The surface this binder covers, on a DUF1835 domain-containing protein from the Chryseobacterium group, is a patchwork of helices and loops, with aromatic side chains set among acidic and basic ones. The binder was a 68-residue minibinder with three helices.

Target sequence: MKKTFHIANGDYLAEYLNKTSVGGEIIVCREALISGPLQSDSLDHFWKIRSEFVSGEYEASQQSYYKKVVPEFQKILDIPENAEVNLWFEDDLFCQVNIWFCISLLSEKKNIQVFRVFPQVPDVEDHWKGFSLSGSHALEESYRLKEEFRKEDIRLGAHFWNAYKNQDKNQLSRLSENKSVCFRYLKEVIDAYCNAFPENTSLTNPEVFVKKLTENGVRDFNIIFKEFQQNFGIYGYGDVQVKNMCHKAINR

Starting binder: SDDDLSDDEFILKRLIGSKFPFDRIQELAKKLEEFGDSDDPEARAARAEYEDLMRFWNRFLRRVNRKQ

In silico complex, binder last:
């Protein structure tokens, strides 16, 4: 019988998947690869660079990174031949960088089937909302509607990862012209990445927005985060990232 | 339970996908308004889920407020 694996972007989705009937082993992609240094000579070097960045940026220990993050990615590397692998990722930039990395790890494996599982999006204005709108039955329906990666789709994901880690905006733009049923909104997401820096500032457009809110007297984080999600959902930043933008805006 | 997480584990859990609980809380709030005072199993389940997510969200808010 084929072994089934589910790679979930984050612990919250993984917890909800455990309440469904989909079965299989759940692996948690527990990383924020959208930000910080990514270039390395090896995976061991990569974990060192990332543990240093995460500990400095989010005040979590390097020990916890090696204890909680690295083992989940090792599970991906250890997926056996003839497995079914389901990638449960949303469409924002945050999720796409993470799925590109996961695909790069899977690209060396033989005789596996890889599937994209999409959130059900009720309205076009909700493009960047994800699995949070789903109960257990909607998650099971998303699983039934999954799209299989072809070899060219796997290669596309791996090429996106390589271009992103090298900050190669020209290659990212070229890659975003590809059409695949396994990736949505690539052009929009890459355009957002490439145009993130306004002129005459070191702050990204999301960071400028947060600074503007705080300068206008908005202090309640619930209000800031709600406004941020309404305007910058394409980036997929979570609460700890937006909190750090608030601190950066104050200190500049 | 999320209450048993160390500060490191709590932050790592929120590192990724942390907009999920916020969006889910908003969706559940809308459902709870529609349910009103209902005591149906669906309403009870929604209220319990909302309360669980609010505890986790409030732990984050306490962390944000400590730096002020």
């Amino acid at each position: 019988m084929k072994k089934t694996f589910h790679i979930a972007n984050g612990d919250y989705l993984a917890e909800y998947l455990n309440k469904t009937s989909v079965g299989g082993e759940i692996i948690v992609c527990r990383e924020a690869l959208i930000s910080g240094p990514l270039q390395s000579d090896s995976l061991d070097h990569f974990w060192k660079i990332r543990s240093e960045f995460v500990s400095g940026e989010y005040e979590a220990s390097q020990q916890s990174y090696y204890k909680k993050v690295v083992p989940e990615f090792q599970k991906i590397l250890d997926i056996p031949e003839n497995a079914e692998v389901n990638l449960w990722f949303e469409d924002d930039l945050f999720c796409q960088v993470n799925i590109w990395f996961c695909i790069s790890l899977l690209s060396e494996k033989k005789n596996i089937q890889v599937f994209r599982v999409f959130p059900q999006v009720p309205d076009v204005e909700d493009h960047w909302k994800g699995f949070s709108l789903s109960g257990s039955h909607a998650l099971e329906e998303s699983y039934r509607l999954k799209e299989e990666f072809r070899k060219e789709d796997i290669r596309l994901g791996a090429h996106f990862w390589n271009a992103y880690k090298n900050q190669d905006k020209n290659q990212l733009s070229r890659l975003s012209e590809n059409k695949s049923v396994c990736f949505r909104y690539l052009k929009e997401v890459i355009d957002a990445y490439c145009n993130a820096f306004p002129e005459n500032t070191s702050l990204t457009n999301p960071e400028v927005f947060v600074k503007k809110l705080t300068e206008n007297g908005v202090r309640d984080f619930n209000i800031i985060f709600k406004e941020f999600q309404q305007n910058f959902g394409i980036y997929g930043y979570g609460d700890v990232q937006v909190k750090n933008m608030c601190h950066k805006a104050i200190n500049r | 339970s999320d209450d048993d997480l160390s500060d490191d584990e709590f932050i790592l859990k929120r590192l990724i996908g942390s907009k999920f609980p916020f969006d889910r809380i908003q969706e559940l709030a809308k459902k709870l308004e529609e349910f009103g005072d209902s005591d149906d199993p669906e309403a009870r389940a929604a209220r319990a889920e909302y309360e669980d997510l609010m505890r986790f969200w409030n732990r984050f808010l306490r962390r944000v407020n400590r730096k002020q």

All structures and binding effects here were computed rather than measured, so they may be mistaken. Each candidate made one or more replacements in the incumbent, the best binder so far, and was compared with it.

The first candidate combined K19H with R63E, and predicted binding was essentially unchanged. In binder helix 2, K19 had formed a salt bridge with target E90, hydrogen-bonded to the backbone of W128 and touched Q229 and G236. Histidine kept just a hydrogen bond to E90. In helix 3, position 63 lost its salt bridge to target E59. A new contact between binder D23 and target K129 hardly explains why these losses were tolerated. The starting design stayed.

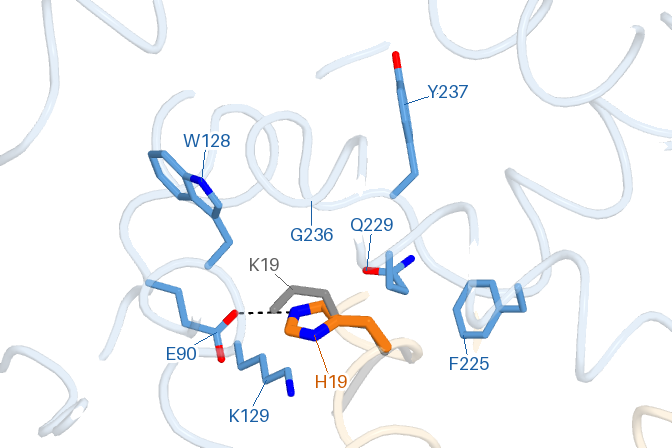
K19H, with the old side chain in gray, the new one in orange, and target residues including E90, W128 and Q229 in blue. Only one of the repeated predictions is pictured each time, with dashes for its possible hydrogen bonds; the text counts only contacts that most of the models share.

R14F together with L53G gave a poorer predicted binder. R14, in helix 1, had hydrogen-bonded to target Y12 and paired with the charge of D239. Phenylalanine touched both but could make neither bond. In helix 3, glycine gave up L53's faint contact with target Y16, which also lost its packing against binder E49 while gaining a hydrogen bond from R24. The missing arginine or glycine's tendency to loosen a helix could have been responsible.

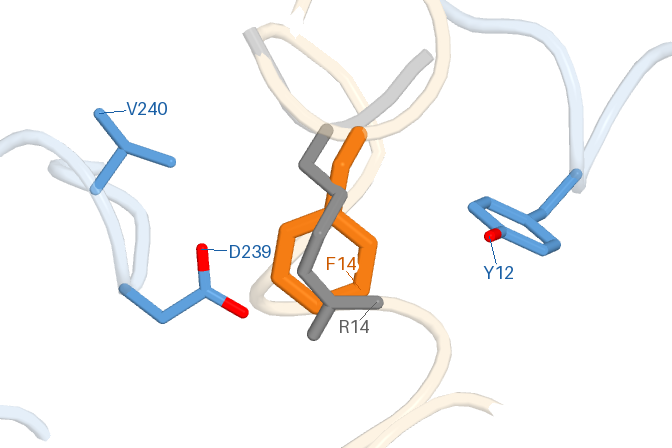
R14F beside target Y12, D239 and V240.

With K13R, predicted affinity stayed about level. Like lysine, arginine at this helix 1 position lay against target D11 and Y12 and formed a salt bridge with E15, so either positive side chain seemed to serve. Binder D8 lost a hydrogen bond to the target's S61 backbone, and the replacement was not kept.

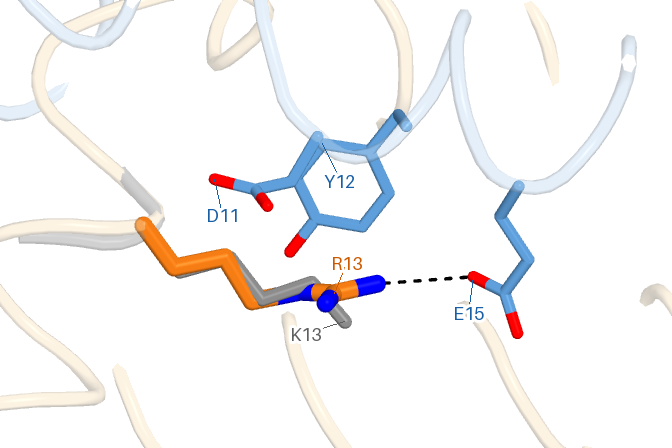
K13R with target D11, Y12 and E15.

I16A was predicted to improve binding greatly. From the loop after helix 1, isoleucine had pressed against target N9, G10, C29, R30, E31 and F94. Alanine touched only R30 and F94, while binder R14 gained contact with target V240. The branched side chain may have been too bulky for this spot, with its longer list of neighbours reflecting crowding. This candidate became the incumbent.

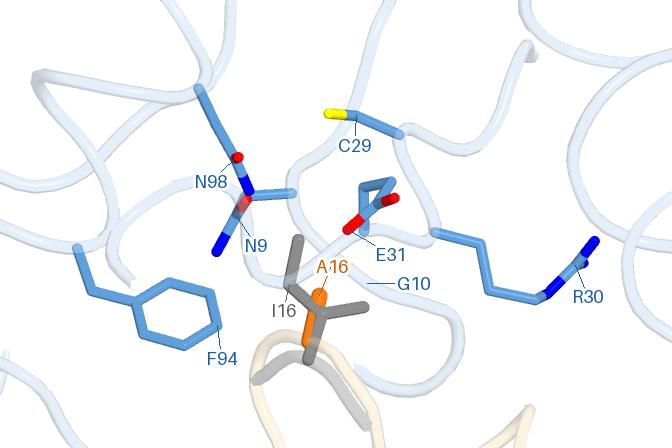
I16A among target N9, G10, C29, R30, E31 and F94.

F56M left predicted binding much as it was. Neither side chain made a lasting contact with the target from this helix 3 position, which fits a neutral exchange of hydrophobic residues. Binder I11 slipped away from target A60, and the incumbent stood.

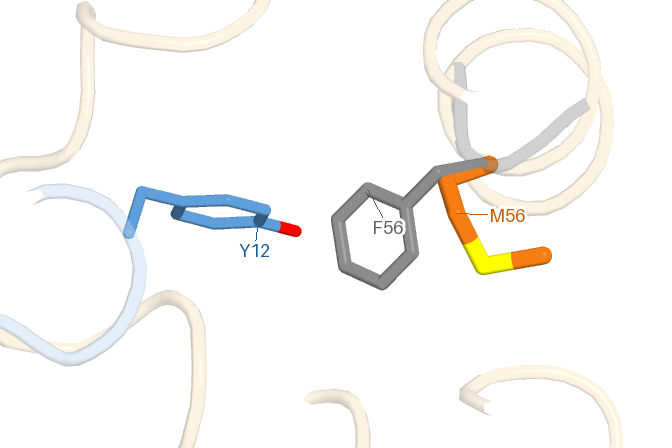
F56M near target Y12.

The F20D candidate was predicted to bind far worse. In helix 2, F20 had nestled among target Y12, L13, Y16, F131 and S132. The aspartate variant could not be placed reliably on the target, so its contacts are unknown. A likely cause is the cost of putting a small, charged group, which prefers water, into a largely aromatic pocket.

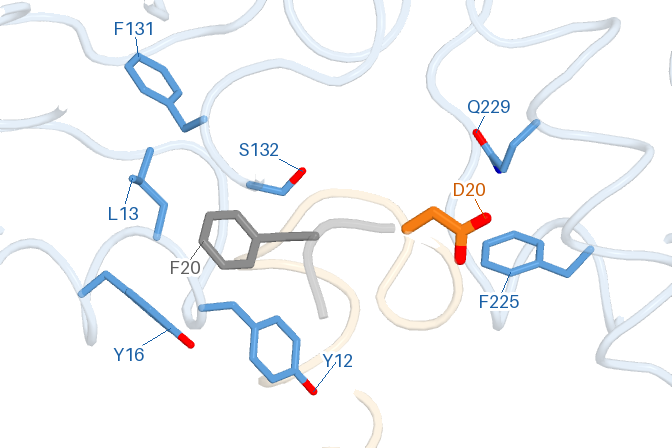
F20D laid onto the earlier design's pose, with target Y12, L13, Y16, F131 and S132.

Predicted affinity was much lower with W57I. The helix 3 tryptophan had spread across target F221, F225 and D239 and hydrogen-bonded to N222. Isoleucine held on to none of them, and binder I11, K13 and R24 also lost contacts, although K19 picked up target F225. Being hydrophobic was apparently insufficient without the reach of the indole ring or its hydrogen bond donor.

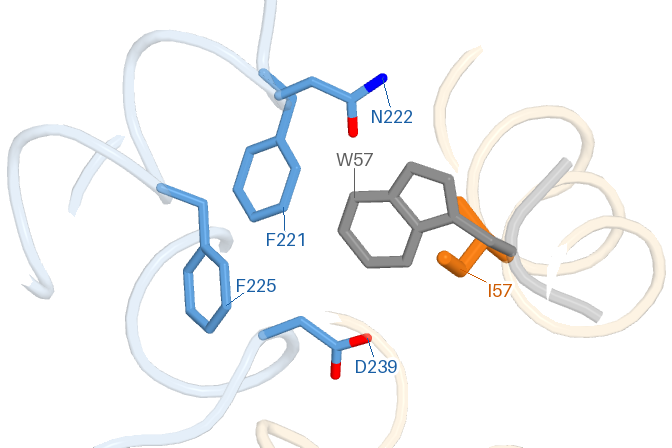
W57I facing target F221, N222, F225 and D239.

Pairing S18G with F56R produced a better predicted binder. In the loop before helix 2, serine had hydrogen-bonded to both the side chain and backbone of target D239, whereas glycine made a backbone-to-backbone bond. R56 reached target Y12 and formed a salt bridge with E15, where phenylalanine had found no partner. Binder R14 also settled against target Y12, while I11 left Y58 and A60. The new charge pair or a more pliable loop could explain the gain, and both replacements were carried forward.

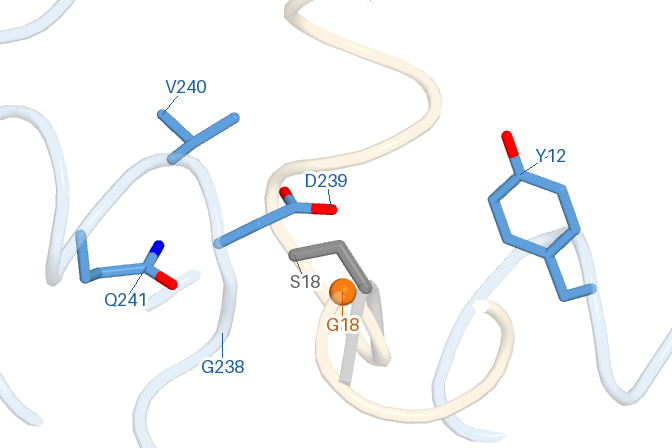
S18G alongside target G238, D239, V240 and Q241.

When L15E and E49D were made together, predicted binding was sharply reduced. At the end of helix 1, leucine had rested on target E31, A32, V54 and Y58. Glutamate kept Y58 and the backbone hydrogen bond to Q241, but traded the others for V240, and the contacts of the adjoining binder loop shifted. In helix 3, the shorter D49 lost E49's hydrogen bond and packing with target Y16. A negative charge in a mostly nonpolar patch beside target E31 looks costly, though its effect cannot be separated from that of E49D.

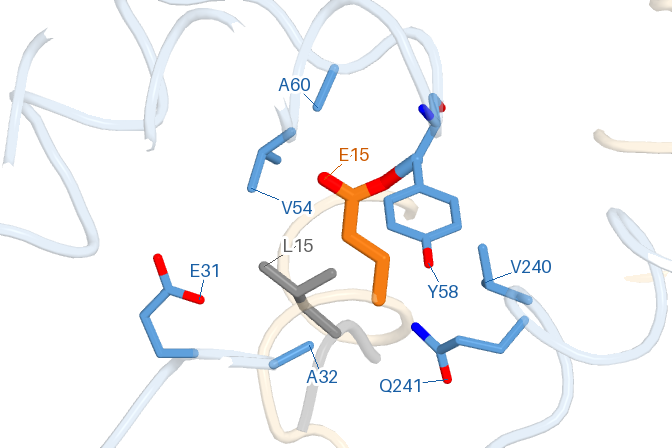
L15E amid target E31, A32, V54, Y58 and Q241.

D8Y was predicted to impair binding. From early in helix 1, aspartate had hydrogen-bonded to the target's S61 and S64 side chains and to the S61 backbone. Tyrosine lay against E59, A60 and S61 without those bonds, and the packing of binder L15 and A16 rearranged. A compact carboxylate probably suited this cluster of hydrogen bond donors better than a large ring did.

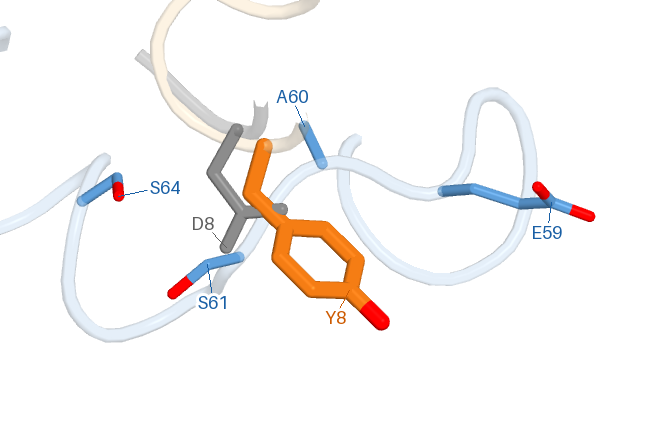
D8Y next to target E59, A60, S61 and S64.

F22N made no appreciable difference to predicted binding. The helix 2 phenylalanine had touched target F225 and K226, and asparagine still reached F225. This particular ring seemed to contribute little, but the incumbent was retained.

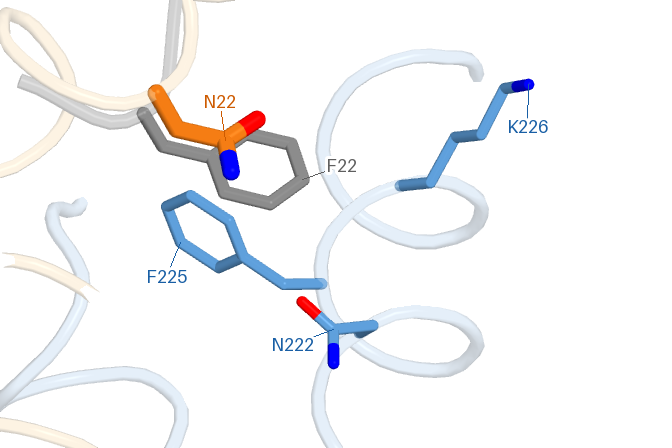
F22N with target N222, F225 and K226.

A candidate carrying F20M and L53K was predicted to bind worse. Methionine met the same target residues as F20, and lysine grazed target Y16 as leucine had, so these contacts do not explain the result. Nearby, binder D23 took over from R24 at target S132, and K19 exchanged target G236 for a salt bridge with D92. A flexible chain may fill the aromatic pocket less well than a ring, or L53 may have supported the binder's own fold.

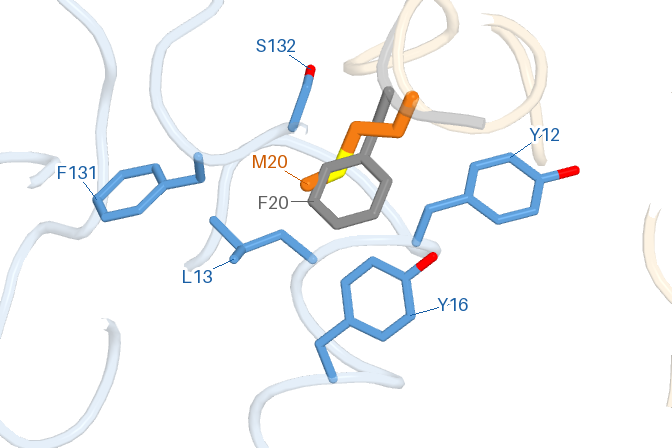
F20M among target Y12, L13, Y16, F131 and S132.

For E27F with R63M, predicted affinity was higher. Position 27 in helix 2 touched target L133 before and after, and phenylalanine is plausibly a better partner for leucine than glutamate is. M63 surrendered the salt bridge to target E59 and only brushed E59 and K243. Meanwhile, binder I11, F60 and V64 gained contacts with target E59, K243 and F221, respectively. Neither replacement was tested alone, and both passed into the new incumbent.

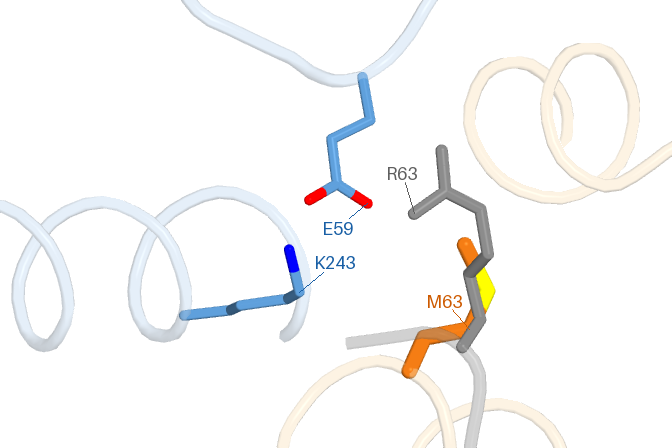
R63M near target E59 and K243.

After Q26H, predicted binding was effectively unchanged. The helix 2 glutamine had only skimmed target K226, and histidine had no regular partner, as might be expected at the rim of an interface. The backbone bond between binder G18 and target D239, absent from the incumbent, reappeared, but the candidate was not adopted.

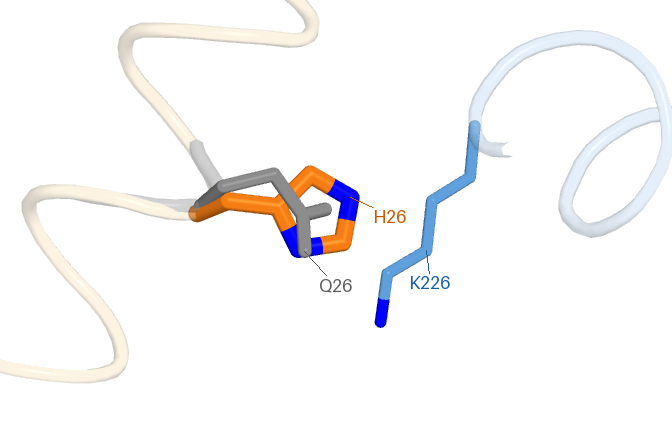
Q26H beside target K226.

D8K made for a poorer predicted binder. Lysine still touched target S61 and bonded to it backbone to backbone, but the aspartate's side-chain hydrogen bonds to S61 and S64 were gone. Binder I11 and L12 gained contacts, while D2 and E9 lost theirs. As with tyrosine, the likely trouble was losing the carboxylate that had engaged the serines.

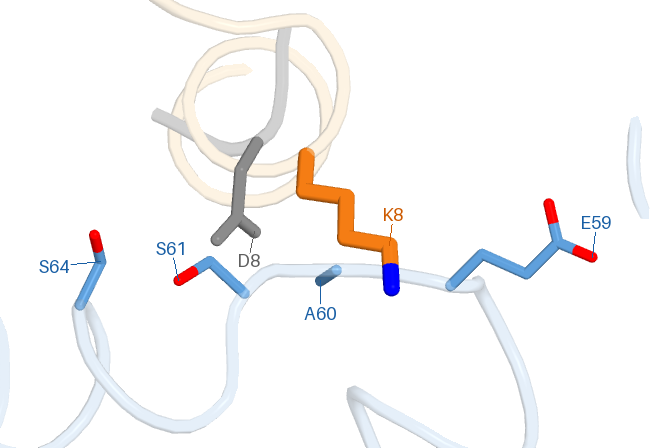
D8K facing target E59, A60, S61 and S64.

The best design overall carried I16A, S18G, E27F, F56R and R63M, and its predicted affinity was far higher than that of the start.

Final binder: SDDDLSDDEFILKRLAGGKFPFDRIQFLAKKLEEFGDSDDPEARAARAEYEDLMRRWNRFLRMVNRKQ

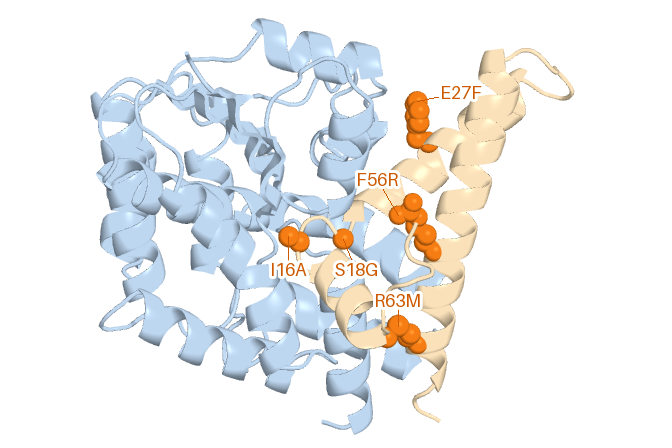
The final complex, with the target in pale blue, the binder in pale orange, and side chains that differ from the start as orange spheres.

Against this target, the predictions favor aromatic anchors on the binder: phenylalanine at 20, in the pocket lined by target Y12, Y16 and F131, and tryptophan at 57, beside target F221 and N222. They also favor a small side chain at binder position 16 and an aspartate at 8 to accept hydrogen bonds from target S61 and S64.

Paired replacements give less certain support for keeping binder R14 against target D239, L15 against A32, V54 and Y58, and E49 against Y16. The same caution applies to combining glycine at 18 with an arginine at 56 that reaches target E15, and methionine at 63 with a phenylalanine at 27 on target L133. Binder positions 13, 22 and 26 tolerated the alternatives tried. The changes most clearly disfavored by the predictions are an acid at 20, a small aliphatic side chain at 57, branched bulk at 16, and an acid at 15 combined with a shorter one at 49.